# Shaping an antibody against a Methanobrevibacter regulator

The target, lineage-specific thermal regulator protein from Methanobrevibacter: MKNDKKVSDDESLDNEPLCDFDEKMLKHSAEGMMKRRMMIMIVLWIINKERTYGYELIKELNKGIPNDDNSKIKAVKKHFGSNRIYPMLKILEHKELIVGTWEMDKNRKIKYYETTDRGKCVLKKLKSHLANNTPPIFKEFLEENFFGN

The starting antibody Fv: VH: EVQLQESGPSLVKPSQTLSLTCSVTGDSLTSDHISWIRKFPGNKLEYMGYINSSRRIYYHPSLKSRISITRDTSKNQYYLQLNSVTTEDTATYYCARLNLYYWGQGTSVTVSS VL: DIVLTQSPATLSVTPGDSVSLSCRASQSVSDELHWYQQKSHESPRLLIKYANYLHSGIPSRFSGSGSGTDFTLSINSVETEDFGMYFCQQGYEPPSTFGGGTKLEIK

The two are predicted to dock like this:
Amino acid sequence: MKNDKKVSDDESLDNEPLCDFDEKMLKHSAEGMMKRRMMIMIVLWIINKERTYGYELIKELNKGIPNDDNSKIKAVKKHFGSNRIYPMLKILEHKELIVGTWEMDKNRKIKYYETTDRGKCVLKKLKSHLANNTPPIFKEFLEENFFGN
Amino acid sequence: EVQLQESGPSLVKPSQTLSLTCSVTGDSLTSDHISWIRKFPGNKLEYMGYINSSRRIYYHPSLKSRISITRDTSKNQYYLQLNSVTTEDTATYYCARLNLYYWGQGTSVTVSS
Amino acid sequence: DIVLTQSPATLSVTPGDSVSLSCRASQSVSDELHWYQQKSHESPRLLIKYANYLHSGIPSRFSGSGSGTDFTLSINSVETEDFGMYFCQQGYEPPSTFGGGTKLEIK
Repeated sequence: MKNDKKVSDDESLDNEPLCDFDEKMLKHSAEGMMKRRMMIMIVLWIINKERTYGYELIKELNKGIPNDDNSKIKAVKKHFGSNRIYPMLKILEHKELIVGTWEMDKNRKIKYYETTDRGKCVLKKLKSHLANNTPPIFKEFLEENFFGN
Repeated sequence: EVQLQESGPSLVKPSQTLSLTCSVTGDSLTSDHISWIRKFPGNKLEYMGYINSSRRIYYHPSLKSRISITRDTSKNQYYLQLNSVTTEDTATYYCARLNLYYWGQGTSVTVSS
Repeated sequence: DIVLTQSPATLSVTPGDSVSLSCRASQSVSDELHWYQQKSHESPRLLIKYANYLHSGIPSRFSGSGSGTDFTLSINSVETEDFGMYFCQQGYEPPSTFGGGTKLEIK
């Protein structure tokens, strides 16, 4: 989906006839980075950094993403909601990559998730796979368009 | 494949401490979520508690004053200790991993004088 | 504590029959109701997690449904290896609790 961090561009590009392009294709290109399978792995990676719970995980994923807050912007900037994230947590649990248990935290019932040894192993394999199978030109594309070069 | 095996005494006298070991094999090194469950005569199951990979521990409230769950990661073993046992602690004791996904074979413990 | 009531206590069937086992919770457990099988002299085996998620390696003749307080385990065309005890378990509200079990036996 969408990160709210963007390389700063001239906003006049939206009004430039030369820049007229299929807005749906542009959206789908950004949304492709947030494919369900990659998102599941990102969720696993977040849980591995520090055990967490569903609400906090959703909050972390939405950090820095603008809210859809007015009627003039009907292009829904998708937020990671419970309807998307809790099914991913169930998938990770059924694949035995995480474990979720209810705990009492300051008189609140919270379901915490943490990675298993298998989950840690899968993340190591993912890192190795990406390092060994990402063509240099793809890395250059990501660096220029996501990290600012 | 990961396997769980409970071990310990089959007979314990009232007022003594029951000590059980859960040995986890088939992993090179694991910080697992291990639960202890017991099955009383008459098929009643009771969840006793857990220790998770973050070393957080939960005890069933009715057992909290006399139960201890610990682990030794170098041996890949998990321990249950139940103090001041009575005949009502007679049960088959199981360890289970990944929040009850996989269960050990169980070990039968009788508390009798 | 959340009480799980399983019914019937015993279900006598012929191999090939389709059956349903009931588990009712004393209060809502959302979808955090899980099913286990325990055959004679064996440990429990996970069948279904979160009401309807079939565990890896469990035959597809097993299925689960329900949410809230009423849950069902279904076995389509019972096989001889299916006879034994079936337990439901809730993991929603500590302490986790189990039902009293349903015995599936050959008629």

The site spans target strands carrying Val99 to Glu103 and Lys109 to Thr115, nearby helices carrying Lys90, His94 and Asp117, and loop residues Glu96 and Thr116. Numbering is sequential along each chain.

All structures and binding outcomes here are computed, and none is confirmed by experiment. Each mutant is built from and compared with the template, the best design so far.

## The rim of the site

Problem: Light-chain Ser30 has no steady target contact. Is Ser30Arg good or bad for predicted binding?

Solution: Good, and this mutant becomes the template. Arginine makes no lasting contact either. Contacts elsewhere come and go without clearly explaining the gain.

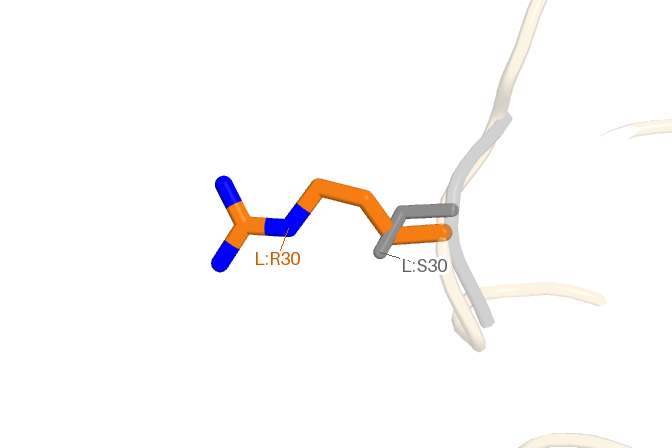
Light-chain Ser30Arg, old side chain gray and new orange, with no target residue (otherwise blue) near enough to draw. In every panel, a dashed line is a polar contact in that particular model; the text goes by what most predictions agree on, which may be fewer bonds.

Problem: Heavy-chain Ser53 hydrogen-bonds to target Arg51. Does Ser53Asn raise, lower or preserve predicted binding?

Solution: It roughly preserves it, so the template stays. Asparagine rests against target Glu114 and bonds to it through its own backbone, probably an even trade.

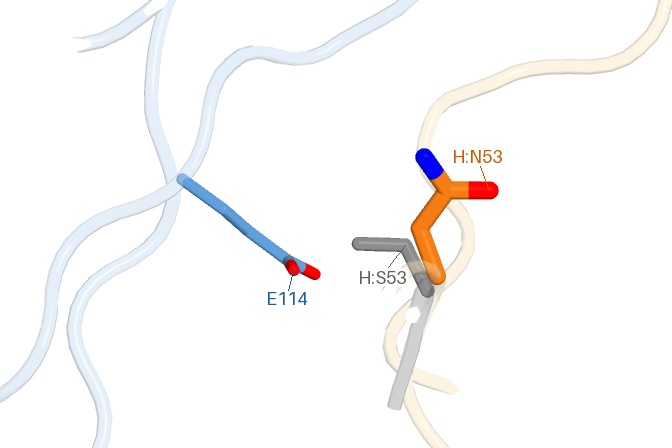
Heavy-chain Ser53Asn with target Glu114.

## Across the strands to Asp117

Problem: Heavy-chain Asn52Leu, Asn99Leu and Leu100Ser accompany light-chain Glu93Asp. Asn52 touches target Arg51 and hydrogen-bonds to Glu103; Asn99 touches target Val99 and Thr101 and bonds to Gly100's backbone. Leu100 has no steady contact, and light-chain Glu93 salt-bridges target Lys109. Does stronger binding result?

Solution: Yes, stronger binding is predicted, and all four changes carry forward. Leu52 lies against target Thr101 and Glu114, Leu99 grazes Thr101, Ser100 stays clear, and Asp93 keeps the bridge. Nonpolar packing may suit these strands, but no single change can be credited.

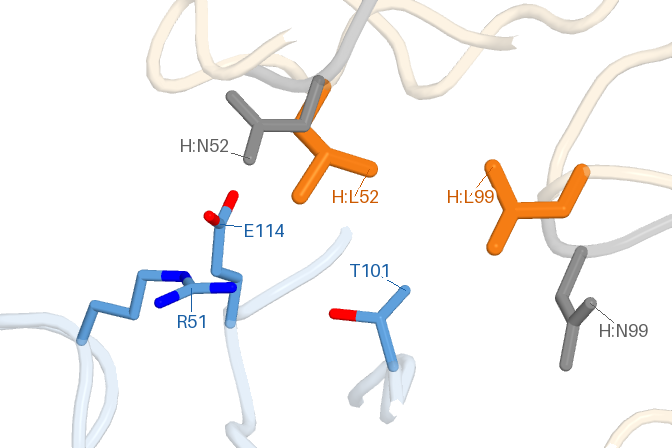
Heavy-chain Asn52Leu and Asn99Leu with target Arg51, Thr101 and Glu114.

Problem: Heavy-chain Ser31 brushes target Asp117. What is the expected effect of Ser31Gly?

Solution: It is expected to enhance binding and joins the template. Glycine also only brushes Asp117, but heavy-chain Thr30 gains a hydrogen bond to that aspartate, perhaps because glycine lets the loop adjust.

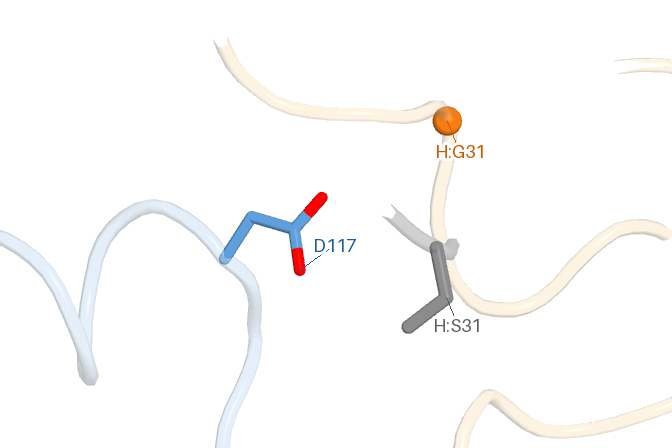
Heavy-chain Ser31Gly with target Asp117.

Problem: Heavy-chain Tyr50 leans on target Thr101. How does Tyr50His look for binding?

Solution: Unremarkable: predicted binding is about the same, and the template stays. The smaller ring scarcely reaches Thr101, while heavy-chain Leu98 gains possibly compensating contact with target Val99.

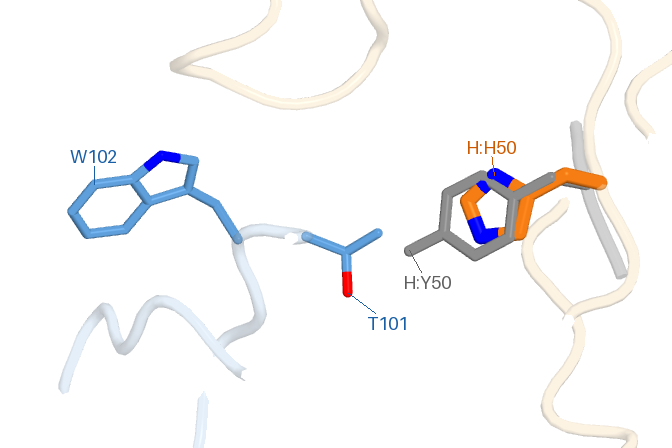
Heavy-chain Tyr50His with target Thr101 and Trp102.

Problem: Heavy-chain Thr30 hydrogen-bonds to target Asp117. Heavy-chain His33 touches target Val99, Glu114 and Thr116 and bonds to Thr115's backbone. Heavy-chain Tyr101 presses on target Glu96, which light-chain His55 grazes. Are Thr30Trp, His33Ser, Tyr101Ala and His55Gln together good or bad?

Solution: Very bad for predicted binding; the template stays. Trp30 touches Asp117 without hydrogen bonds, the other three lose steady contact, and heavy-chain Leu98 leaves target Glu96 and Thr116. Removing the rings at 33 and 101 plausibly hollows the interface, though the effects cannot be separated.

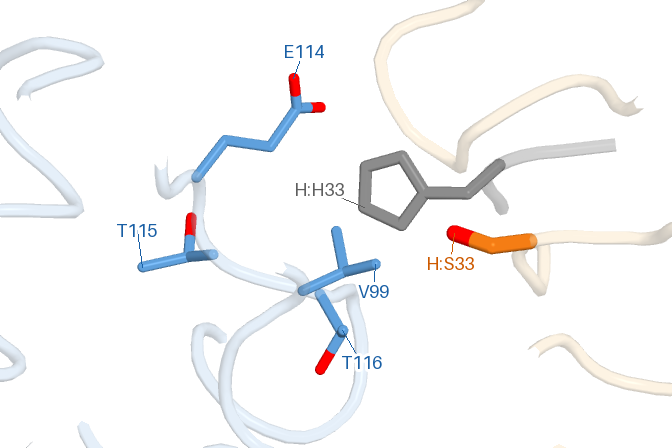
Heavy-chain His33Ser with target Val99, Glu114, Thr115 and Thr116.

## The flanking helices

Problem: Light-chain Tyr53 lies against target His94. Does Tyr53Asn raise, lower or preserve predicted binding?

Solution: It roughly preserves it, and the change is not kept. Asparagine still contacts His94, suggesting a ring is unnecessary here.

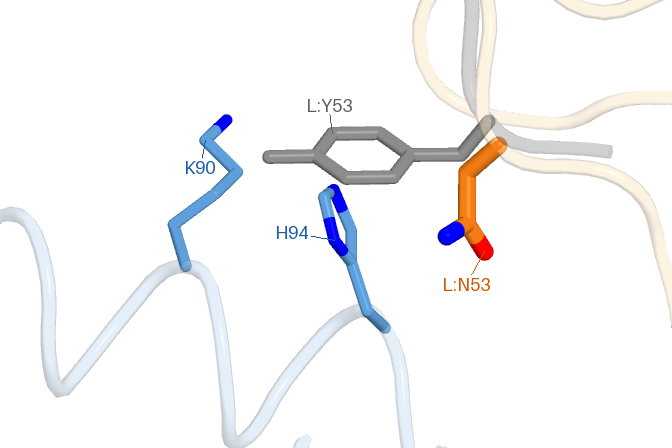
Light-chain Tyr53Asn with target Lys90 and His94.

Problem: Heavy-chain Leu29 skims target Asp117 and Cys121. Does Leu29Glu bring stronger binding?

Solution: No; predicted binding about matches the template, which stays. Glutamate just reaches target Lys124, probably too loosely for the opposite charges to help, and heavy-chain Thr30 loses a hydrogen bond to Asp117.

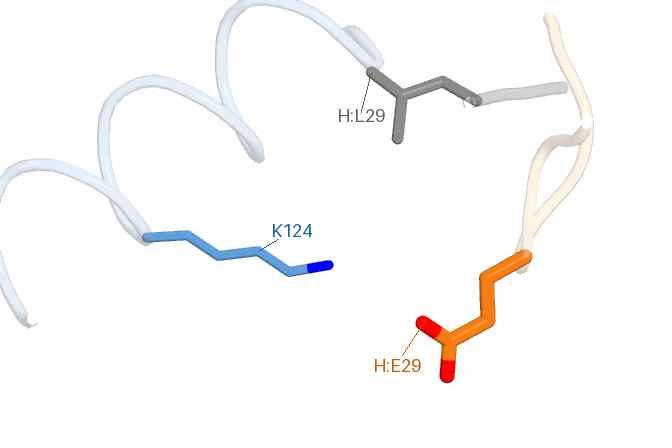
Heavy-chain Leu29Glu with target Lys124.

Problem: Heavy-chain Thr30 hydrogen-bonds to target Asp117 through both backbone and side chain. What is the expected effect of Thr30His?

Solution: Essentially none, so threonine stays. Histidine keeps only the backbone bond, suggesting the side-chain bond is dispensable.

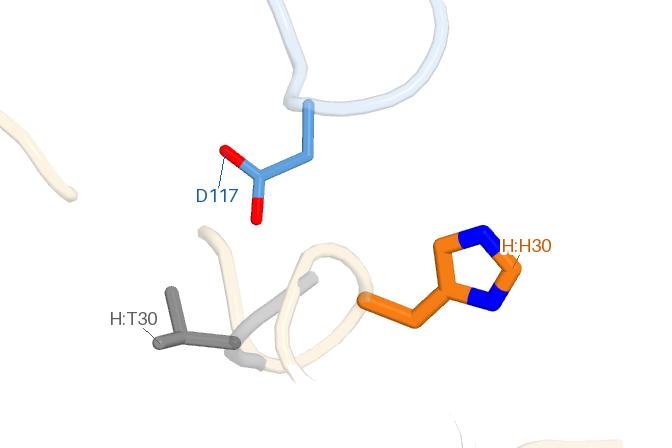
Heavy-chain Thr30His with target Asp117.

## The strands and the Glu96 loop

Problem: Heavy-chain Leu29Arg and Leu52Arg accompany light-chain Lys49Thr and Tyr92Phe. Leu29 skims target Asp117 and Cys121, Leu52 covers target Thr101 and Glu114, and Tyr92 touches target Trp102 and Lys109. Lys49 touches target His94, bonds to its backbone and salt-bridges Glu96. How does this mutant look?

Solution: Poor; predicted binding deteriorates sharply, and the template stays. Arg29 grazes Asp117, and Phe92 retains its packing. Arg52 bridges target Glu103 and Glu114 but approaches positive Arg51, while Thr49 merely brushes His94. Charge repulsion or the lost lysine contacts may outweigh the new bridges.

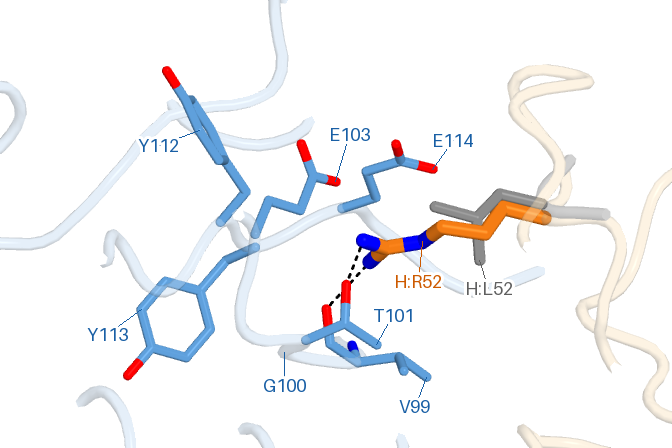
Heavy-chain Leu52Arg with target residues including Val99, Thr101, Glu103 and Glu114.

Problem: Light-chain Lys49 reaches target His94 and Glu96 from the antibody framework. Is Lys49His alone good or bad for predicted binding?

Solution: Bad, so lysine stays. Histidine still touches His94 but loses the hydrogen bond and salt bridge, probably because it is shorter and mostly uncharged.

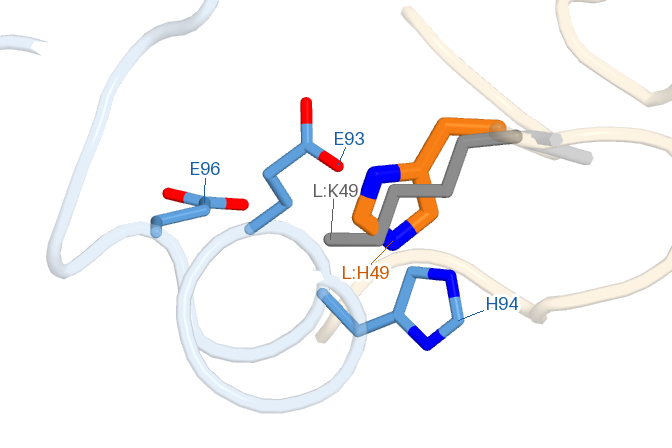
Light-chain Lys49His with target Glu93, His94 and Glu96.

Problem: Consider heavy-chain Leu52Phe and Leu99Ser with light-chain Tyr50Gly and Gly91Tyr. Leu52 covers target Thr101 and Glu114, and Leu99 meets target Val99. Tyr50 touches and hydrogen-bonds to target Glu93, while Gly91 grazes target Trp102. Does predicted binding rise, fall or hold?

Solution: It falls steeply, and the template stays. Phe52 meets Val99 and Glu114, Ser99 loses contact, and Gly50 and Tyr91 only skim the target. Heavy-chain His33 also loses target Thr115 and Thr116. Lost packing is a plausible cause, but no change is isolated.

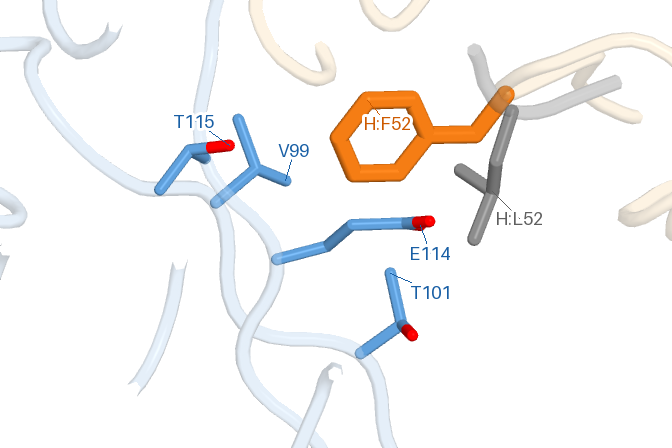
Heavy-chain Leu52Phe with target Val99, Thr101, Glu114 and Thr115.

Problem: Heavy-chain Tyr101 presses on target Glu96. Does Tyr101Lys bring stronger binding?

Solution: No, predicted binding weakens greatly, so tyrosine stays. Despite its complementary charge, lysine finds no steady partner. Heavy-chain Leu98 leaves target Glu96 and Thr116, and heavy-chain Tyr102 loses its Glu96 hydrogen bond. The ring probably supports this loop, consistent with the earlier alanine mutant.

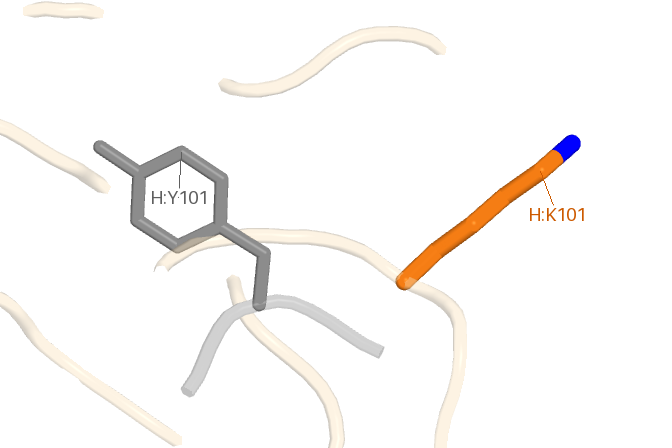
Heavy-chain Tyr101Lys, with no target residue near enough to draw.

Problem: Heavy-chain His33Lys, Arg56Trp and Tyr101His accompany light-chain Tyr50Ser. His33 contacts target Val99 and Glu114 through Thr116; Arg56 touches target Arg51 and salt-bridges Glu103. Tyr101 meets target Glu96, and Tyr50 bonds to target Glu93. What is the expected effect?

Solution: Binding is expected to diminish, and the template stays. Lys33 keeps most contacts but nears positive target Lys120, Trp56 loses the bridge, and Ser50 loses Glu93; any of these could contribute. His101 touches and hydrogen-bonds to Glu96, which fits a preference for a ring there.

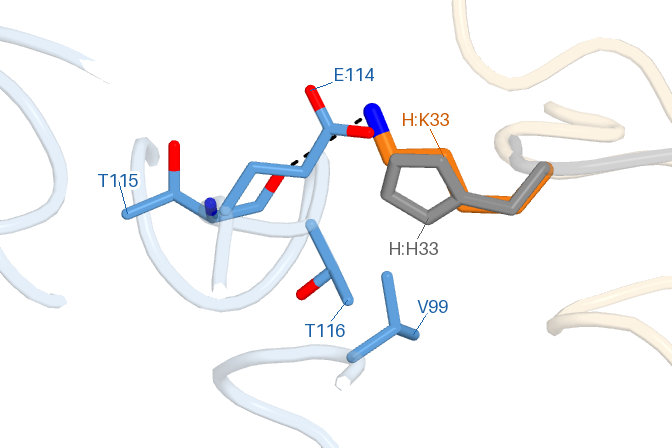
Heavy-chain His33Lys with target Val99, Glu114, Thr115 and Thr116.

## The whole interface

The best design overall: VH: EVQLQESGPSLVKPSQTLSLTCSVTGDSLTGDHISWIRKFPGNKLEYMGYILSSRRIYYHPSLKSRISITRDTSKNQYYLQLNSVTTEDTATYYCARLLSYYWGQGTSVTVSS VL: DIVLTQSPATLSVTPGDSVSLSCRASQSVRDELHWYQQKSHESPRLLIKYANYLHSGIPSRFSGSGSGTDFTLSINSVETEDFGMYFCQQGYDPPSTFGGGTKLEIK

It carries heavy-chain Ser31Gly, Asn52Leu, Asn99Leu and Leu100Ser, plus light-chain Ser30Arg and Glu93Asp. Its predicted binding is far better than the starting design's, with moderate confidence in the modelled interface.

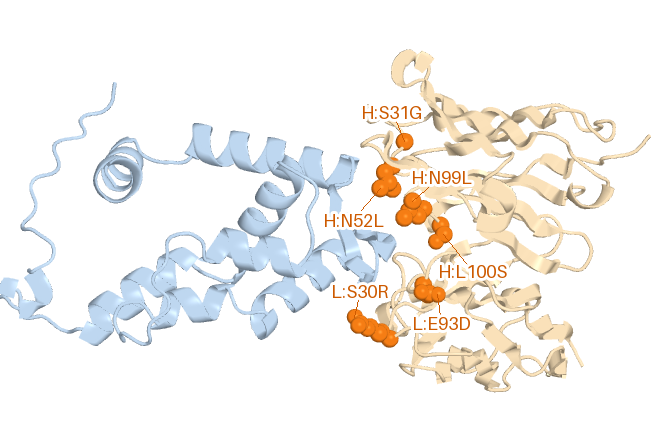
The final complex, target pale blue and binder pale orange, with side chains that differ from the start as orange spheres.

The predictions most clearly favor surrounding target Glu96 with a ring at heavy-chain 101 and a long, positive side chain at light-chain 49. They also favor heavy-chain Gly31 and light-chain Arg30, though neither makes substantial contact.

Less certainly, because the changes come in groups, they favor heavy-chain His33, Leu52 and Leu99 against the strands, and light-chain Tyr50 against target Glu93. Acidic light-chain residues 31, 32 and 93 pair with target lysines, although removing those charges is untested. Heavy-chain 29, 30, 50 and 53 and light-chain 53 tolerate the single changes tried.

The predictions argue against cutting contacting rings down to alanine, serine or glycine, placing new positive charge beside target Arg51 or Lys120, and giving up established packing for a possible salt bridge.